The target was the COG1399 protein, clustered with ribosomal protein L32p, from Actinomycetota; the sequence shown may be one domain of it.

Target sequence: MNHSIPLRRPGAEVGDTHEVRAEFSAGPFDLYGRHHEVTKVEAEVGVTRLSEGLHLDVRVVAKVLTACDRTLEPTELELDFGDSEFLSGPNDSEVCVQDWTLDLARYTERALPNEVPMQVFSPGTEPVHPDGDGDEVDPRWRSLDGLFASRS

Starting minibinder: GLLLIIINFHISFMAFLREAREELERLKRMAGTPKGRLEYYKKFSEYFREAKRNQFILNQLKYEYLKQYGVLPPPIPV

Co-folded model of the target and the binder:
């Protein structure tokens, strides 16, 4: 399912911000040796008018159905992430924007592979591992909190 | 080997994030004007895109390690 949002608003001044919310589904993908179906995406896009172009502040919560790496049983993931994009003009194919219109489903499809964990386990099927195993992530890696929390 | 490559890339990535944060804080102090605000948001997006590219590369390196050794690489000390 495609979901496109217009980014410009009549009468907006430099510094003005507006927010668009959307709910949609996105296309499937294969990664890390398993298939992923994207069943639901909830997204917010904050659009800030700049003196040259627009800044997009994207927040996504996606539900992804894939297989457990141990048992192959269907397993649902919930992924919650944010992105920041700058648009200098009406078209930017890397951001999925054409004529100041963002294809949010396609944008999400391109973003999700970086957010999906390498290993997926159903609840109660996680492998036995030592404390402090490699599935723990340094807070500086997992979150760009200091960098992206200063957005606005 | 592969583990050393992962460790070195991770260290470089953390240094990049620290430098990006410092520069963005500097630019934010000048963002009270339209020109300063434009520069802040342009740099924010540039650093964010670079962070995503670095994270993707690191993820691919870790996946190669997982394929080769059957376990994720050990946590890297900060």

None of these binders was made or assayed, and every structure and binding effect is a prediction.

## Candidate 1: M30Q

M30, in helix 1 of the binder, made no lasting contact with the target. With the substitution M30Q, predicted affinity rose, and this candidate became the parent, the best design so far and the basis for further substitutions.

Q30 was equally detached from the target. Elsewhere, binder R21 came to rest against target L147, and binder F56 gained a backbone hydrogen bond to target N114. Any benefit was presumably indirect, since the contacts at position 30 did not explain it.

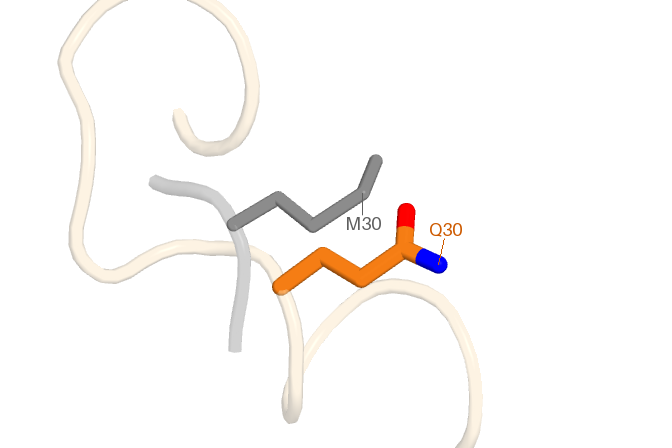
M30Q, with no target residue near enough to draw; in the close-ups, the old side chain is gray, the new one orange and target residues blue. Throughout, dashed lines are the polar contacts of just the one model drawn; a bond that most other predictions lack is treated as absent in the text.

## Candidate 2: R37Q

R37, in binder helix 2, lay against L50 in a target loop. The computed verdict on R37Q was a large drop in affinity, and the parent was kept.

Q37 still reached target L50, but farther along the helix, binder F48 lost target W141, and binder K52 and Q55 lost their contacts with target N114. These distant losses may have mattered, although the local contacts did not show why glutamine should cause them.

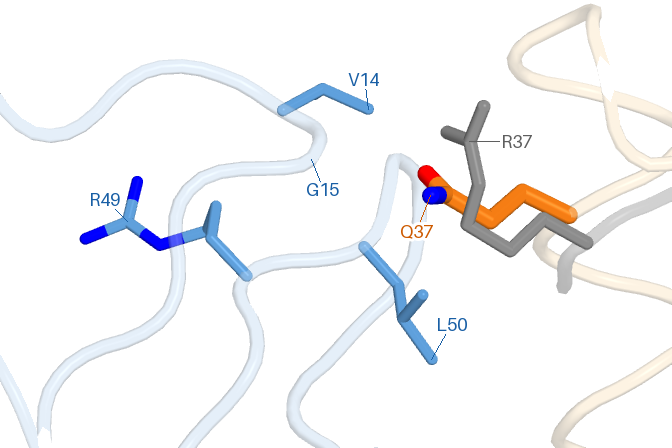
R37Q with target V14, G15, R49 and L50.

## Candidate 3: E19R+R37M

Binder E19, in helix 1, had no regular partner on the target, while R37 touched target L50. The predicted effect of E19R+R37M on binding was favorable, and both substitutions passed into the new parent.

R19 stayed out of the interface, whereas M37 touched target G15 as well as L50. The binder settled differently, bringing its L17 against target L144 and its F44 against target R151. Methionine's flexible, nonpolar chain plausibly suited the surface around L50, but E19R also changed the binder's charge, and neither substitution could be credited alone.

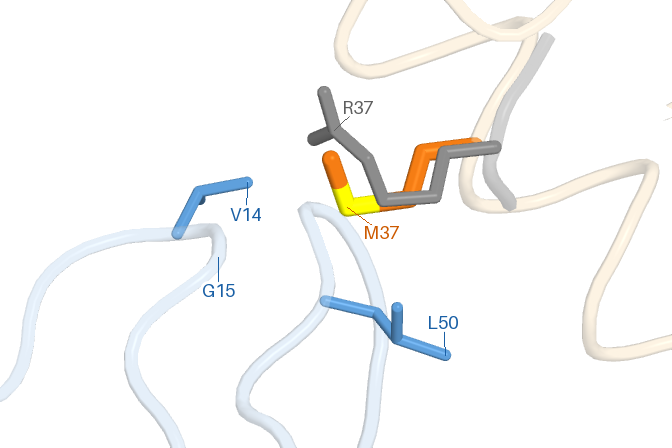
R37M with target V14, G15 and L50.

## Candidate 4: Y63L

Y63, in binder helix 2, rested against target Y32 and M118 and formed a hydrogen bond to the backbone of target G33. Once given Y63L, the binder was expected to bind much less strongly, so the substitution was dropped.

L63 retained the contacts with Y32 and M118 but had no hydroxyl group to offer G33. The binder moved, and its L24, K52 and L66 lost contacts with target L147, N114 and M118, respectively. Tyrosine's broad ring and polar tip probably helped to fix the helix against these target loops in a way that leucine could not.

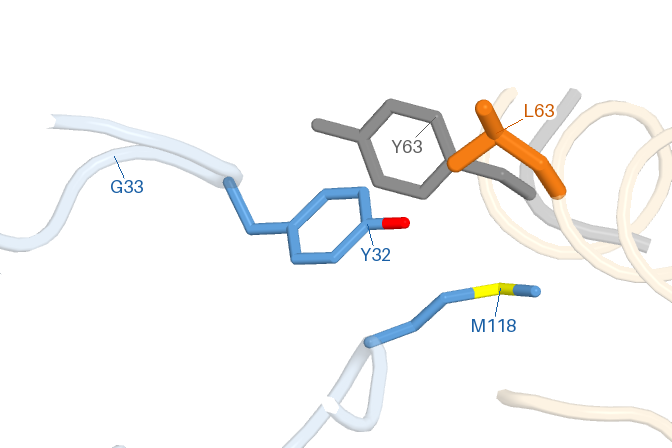
Y63L with target Y32, G33 and M118.

## Candidate 5: K42Y

K42, in binder helix 2, leaned on F86 in a target strand. Modelled binding under K42Y was severely impaired, and the parent stood.

Y42 also touched F86, but the binder was repositioned and its F44 parted from target R151. An aromatic neighbor does not guarantee room for another ring. The rigid tyrosine may have fitted poorly where the slender chain of lysine could bend around F86.

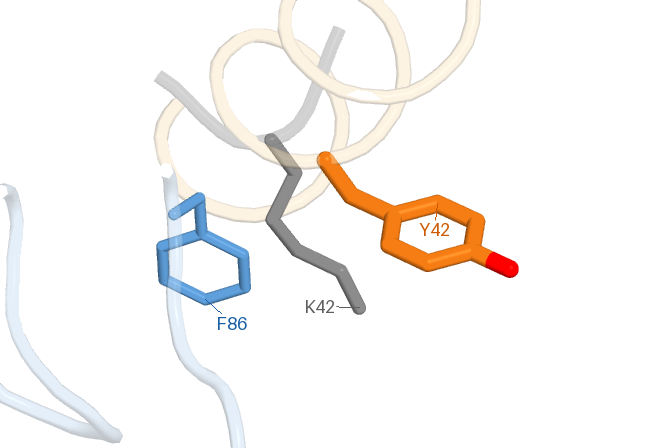
K42Y with target F86.

## Candidate 6: L72D

L72, in the binder loop following helix 2, contacted target M118 and Q119. The L72D variant's predicted affinity sank far below the parent's, and it was set aside.

D72 kept Q119 but lost M118. The binder changed its seating, so that its F13 and M14 met target L147 while its L17 and L24 lost their contacts with target L144 and L147. A short, charged carboxylate was probably a poor cover for methionine, because it is costly to strip of water and offers little nonpolar surface.

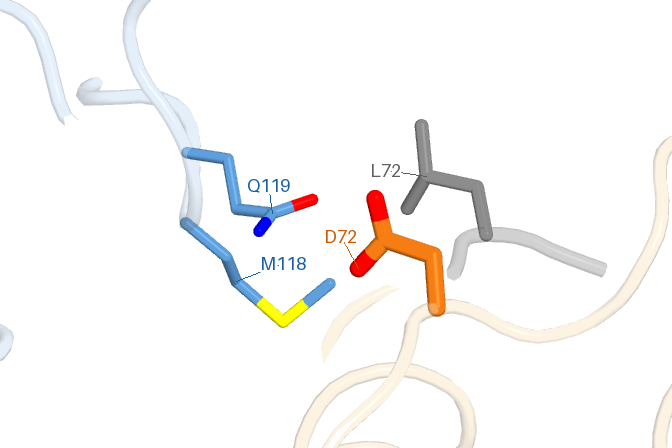
L72D with target M118 and Q119.

## Candidate 7: F44K

F44, in binder helix 2, sat against target S84 and R151. When the binder was modified by F44K, its computed affinity rose, and this candidate became the parent.

K44 kept the contact with S84 and formed a salt bridge with D57 in a target strand. Binder S45 gained a backbone hydrogen bond to target S84, and binder K52 exchanged a salt bridge with target E115 for one with E85. Binder L24 lost target L147. The likely advantage was that lysine could lie along the surface and still deliver a positive charge to an aspartate that phenylalanine had left unused.

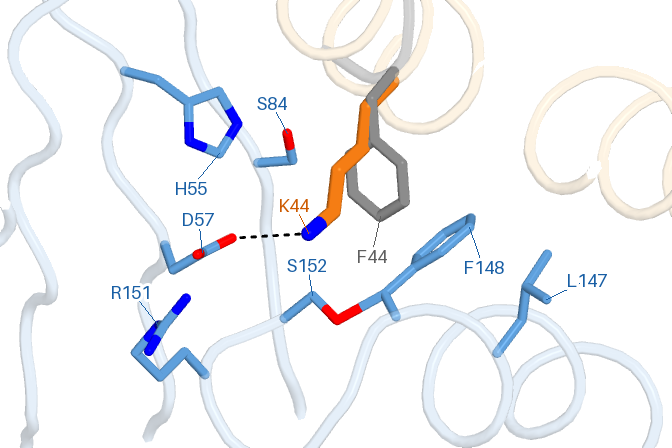
F44K with target H55, D57, S84, L147, F148, R151 and S152.

## Candidate 8: K44N

Binder K44 paired with target D57 and touched target S84. For K44N, the prediction was lower affinity, and lysine was retained.

N44 formed a hydrogen bond to S84 but no salt bridge with D57. The backbone hydrogen bond between binder S45 and target S84 disappeared, as did the bond from binder N59 to the backbone of target N114. A new salt bridge between binder R49 and target D92 evidently did not compensate. The comparison suggested that position 44 benefited from length and positive charge, beyond polarity alone.

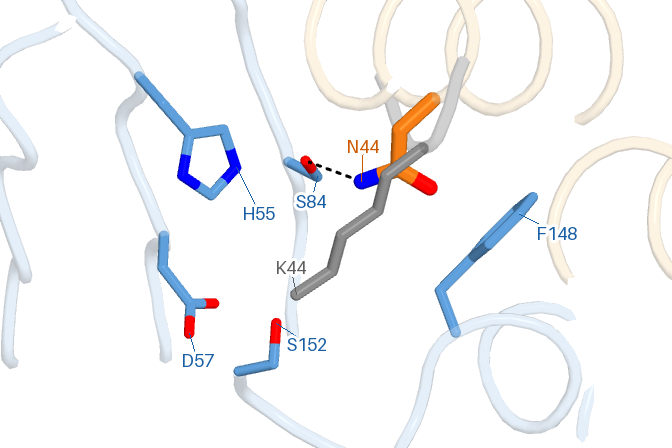
K44N with target H55, D57, S84, F148 and S152.

## Candidate 9: L61M+Q68R

L61 and Q68 both belonged to binder helix 2, and neither engaged the target consistently. The effect of L61M+Q68R on predicted binding was about neutral, so the parent was unchanged.

M61 and R68 also lacked stable partners. The added positive charge probably achieved little because it paired with no acidic group on the target.

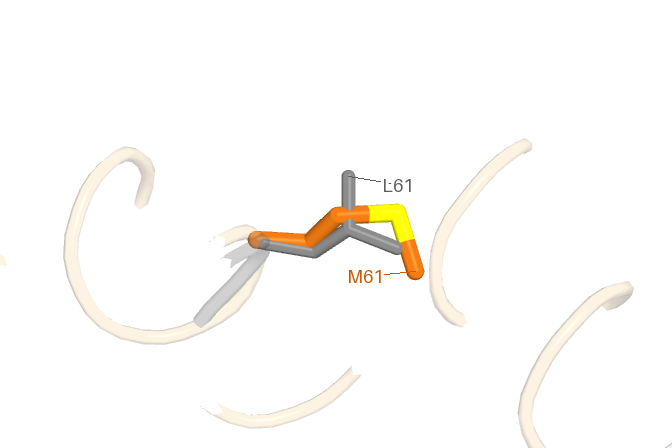
L61M, with no target residue within drawing range.

## Candidate 10: M37Q

Binder M37 touched target G15 and L50. Carrying M37Q, the binder was expected to bind about as strongly as the parent, and methionine stayed.

Q37 kept L50 and gave up G15, while binder F13 and F48 picked up target R140 and W141, respectively. The G15 contact therefore seemed dispensable. Glutamine at this position had been very costly in candidate 2, but there it replaced arginine in a parent lacking E19R and F44K. Its effect apparently depended on the surrounding design or on the residue it replaced.

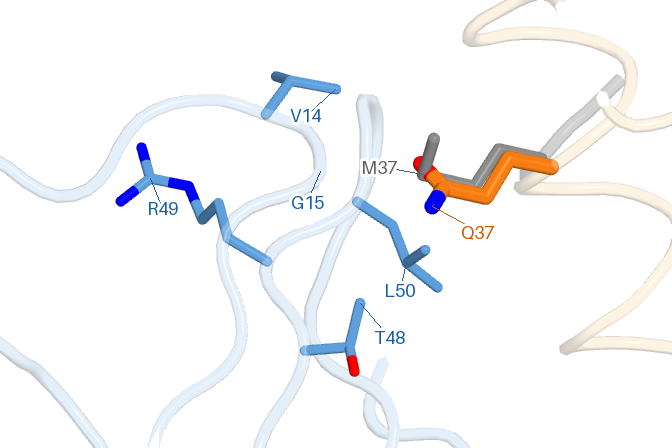
M37Q with target V14, G15, T48, R49 and L50.

## Candidate 11: F13Y+Y40E

F13, in binder helix 1, lay against W141 in a target helix; binder Y40, in helix 2, had no persistent target contact. Under F13Y+Y40E, computed binding was greatly impaired, and neither substitution was kept.

Neither Y13 nor E40 held on to the target. The binder took up a different position, in which its M37 left target G15 and L50 and its K44 lost the salt bridge with target D57, although new polar contacts formed with target E52, S84 and F86. The added hydroxyl may have been unwelcome beside W141, or E40 may have drawn K44, a helical turn away, from D57. The paired change could not distinguish these possibilities.

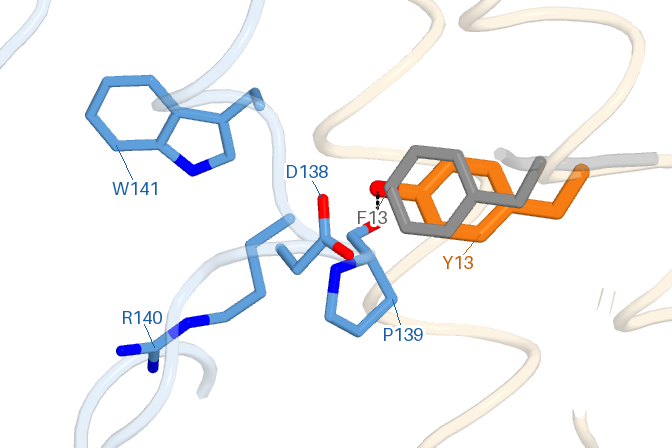
F13Y with target D138, P139, R140 and W141.

## Candidate 12: I11R

I11, in binder helix 1, lay outside the interface. The I11R variant's predicted affinity stayed roughly level with the parent's, and it was not adopted.

R11 found no partner either, and binder L66 lost target Q119 at no evident cost. Even a switch from nonpolar to charged chemistry seemed to matter little this far from the target.

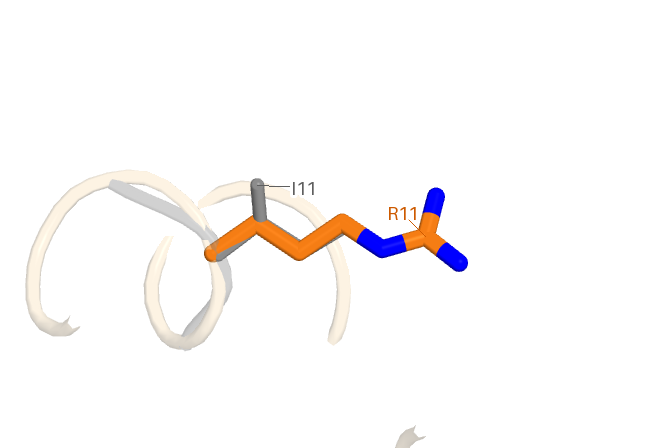
I11R, with no target residue close enough to show.

## Candidate 13: Q68R

Binder Q68, late in helix 2, had no sustained contact with the target. With Q68R alone, modelled affinity held about steady, and the parent remained.

R68 likewise stayed clear of the target. This agreed with candidate 9 and made it unlikely that a real gain from arginine had been masked there by L61M.

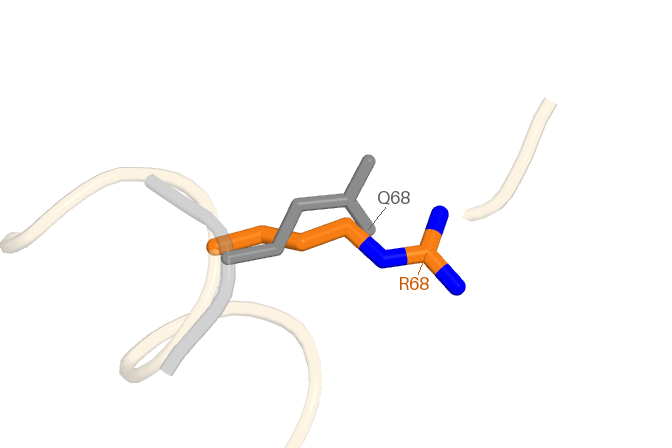
Q68R, with no target residue near enough to draw.

## Candidate 14: L61M

Binder L61 took no regular part in the interface. The computed reading for L61M alone was essentially flat, and leucine was kept.

M61 did not engage the target, and a new contact between binder L72 and target G134 brought no clear benefit. Both halves of candidate 9 thus appeared neutral individually, probably because both lay away from the binding surface.

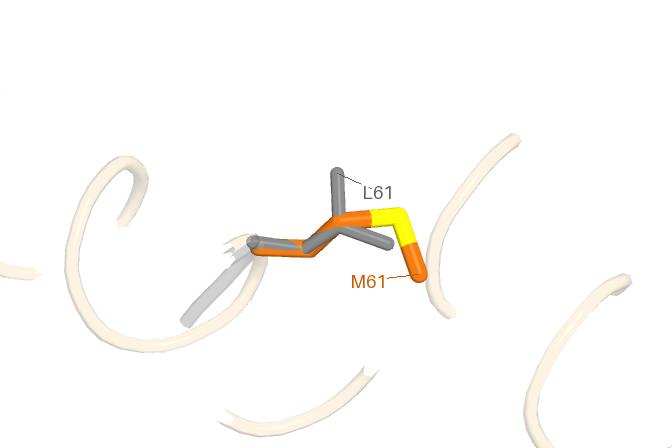
L61M, with no target residue in range.

## Candidate 15: E25D

E25, in binder helix 1, made no dependable contact with the target. The predicted effect of E25D on binding was negligible, and the parent was retained.

D25 made none either. The substitution shortened the side chain while preserving its charge, and presumably there was no interaction with the target for it to disturb.

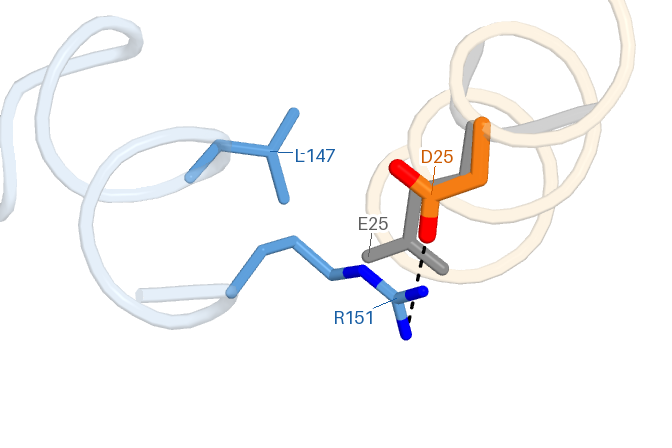
E25D with target L147 and R151.

## Candidate 16: M37Q+Q68R

Binder M37 rested on target G15 and L50, whereas binder Q68 was free of the target. With M37Q+Q68R, the binder was predicted to bind about as strongly as before, so the pair was not carried forward.

Q37 again touched only L50, R68 remained unpartnered, and binder R21 gained a contact with target S143. Substitutions that had been neutral separately showed no sign of cooperating.

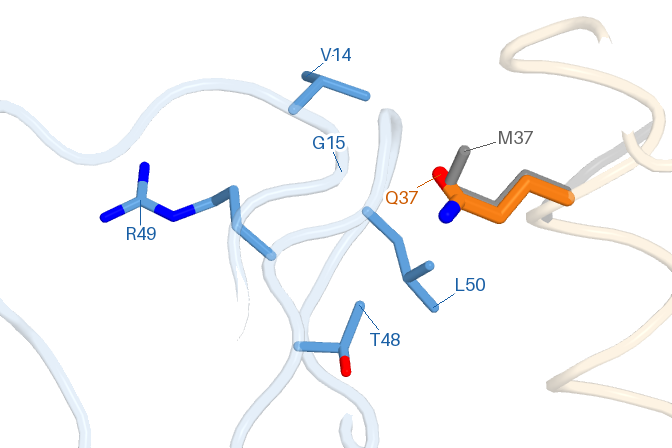
M37Q with target V14, G15, T48, R49 and L50.

## Candidate 17: L72F

L72, in the binder loop, lay against target M118 and Q119. Under L72F, predicted binding was preserved without clear improvement, and the parent stood.

F72 kept both contacts and extended to target D131 and D133. Binder K52 meanwhile exchanged its salt bridges with target D83 and E85 for one with E115 and a hydrogen bond to the backbone of G82. Taken with L72D, the result suggested that nonpolar cover for M118 was what mattered, and that extending a ring toward aspartates added little.

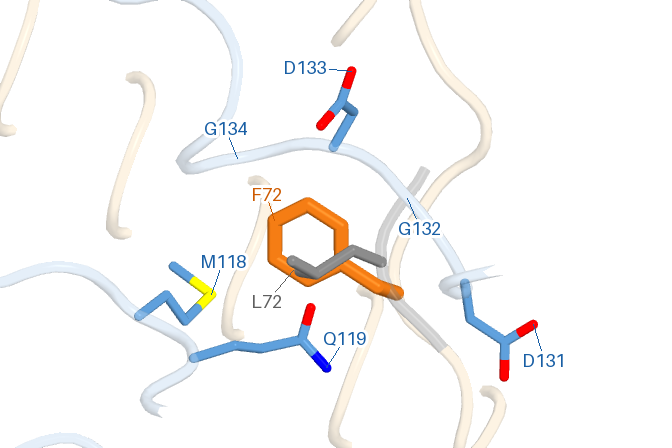
L72F with target M118, Q119, D131, G132, D133 and G134.

## The resulting design

The best design was candidate 7, which carried E19R+M30Q+R37M+F44K. Its predicted binding was far better than that of the starting binder, and its interface was modelled with confidence.

Final sequence: GLLLIIINFHISFMAFLRRAREELERLKRQAGTPKGMLEYYKKKSEYFREAKRNQFILNQLKYEYLKQYGVLPPPIPV

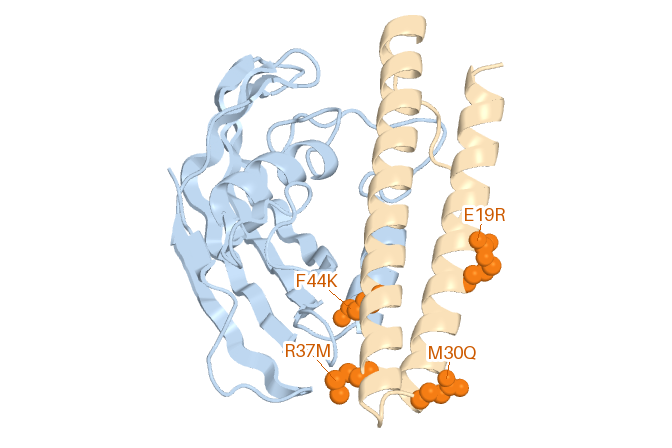
The whole final complex, with the target pale blue, the binder pale orange and the side chains that differ from the start as orange spheres.

## What the target wants from a binder

The predictions favored a long helix 2 that combined nonpolar contacts with well-placed positive charges. The clearest preferences were a long, basic side chain at binder position 44 to reach target D57, flexible lysine at 42 beside target F86, tyrosine at 63 against target Y32 and M118, and leucine or phenylalanine at 72 to cover M118. Position 37, against target L50, accepted methionine or glutamine in the final background, although glutamine had fared badly earlier.

Other positions carried the modelled interface without being tested individually. Binder L38 and Y41 covered target L50, binder R49 and K52 paired with the acidic target strand bearing D83 and E85, and binder N59 formed hydrogen bonds to target N114. Binder F13, L17, R21, L24 and F48 supplied mostly nonpolar surface to the target helix bearing W141, L144, L147 and F148.

The predictions argued against tyrosine at binder position 42, asparagine in place of K44, leucine at 63, aspartate at 72 and the combination F13Y+Y40E. Substitutions away from the target, at 11, 25, 61 and 68, made little difference, but M30Q showed that such positions could occasionally improve predicted binding.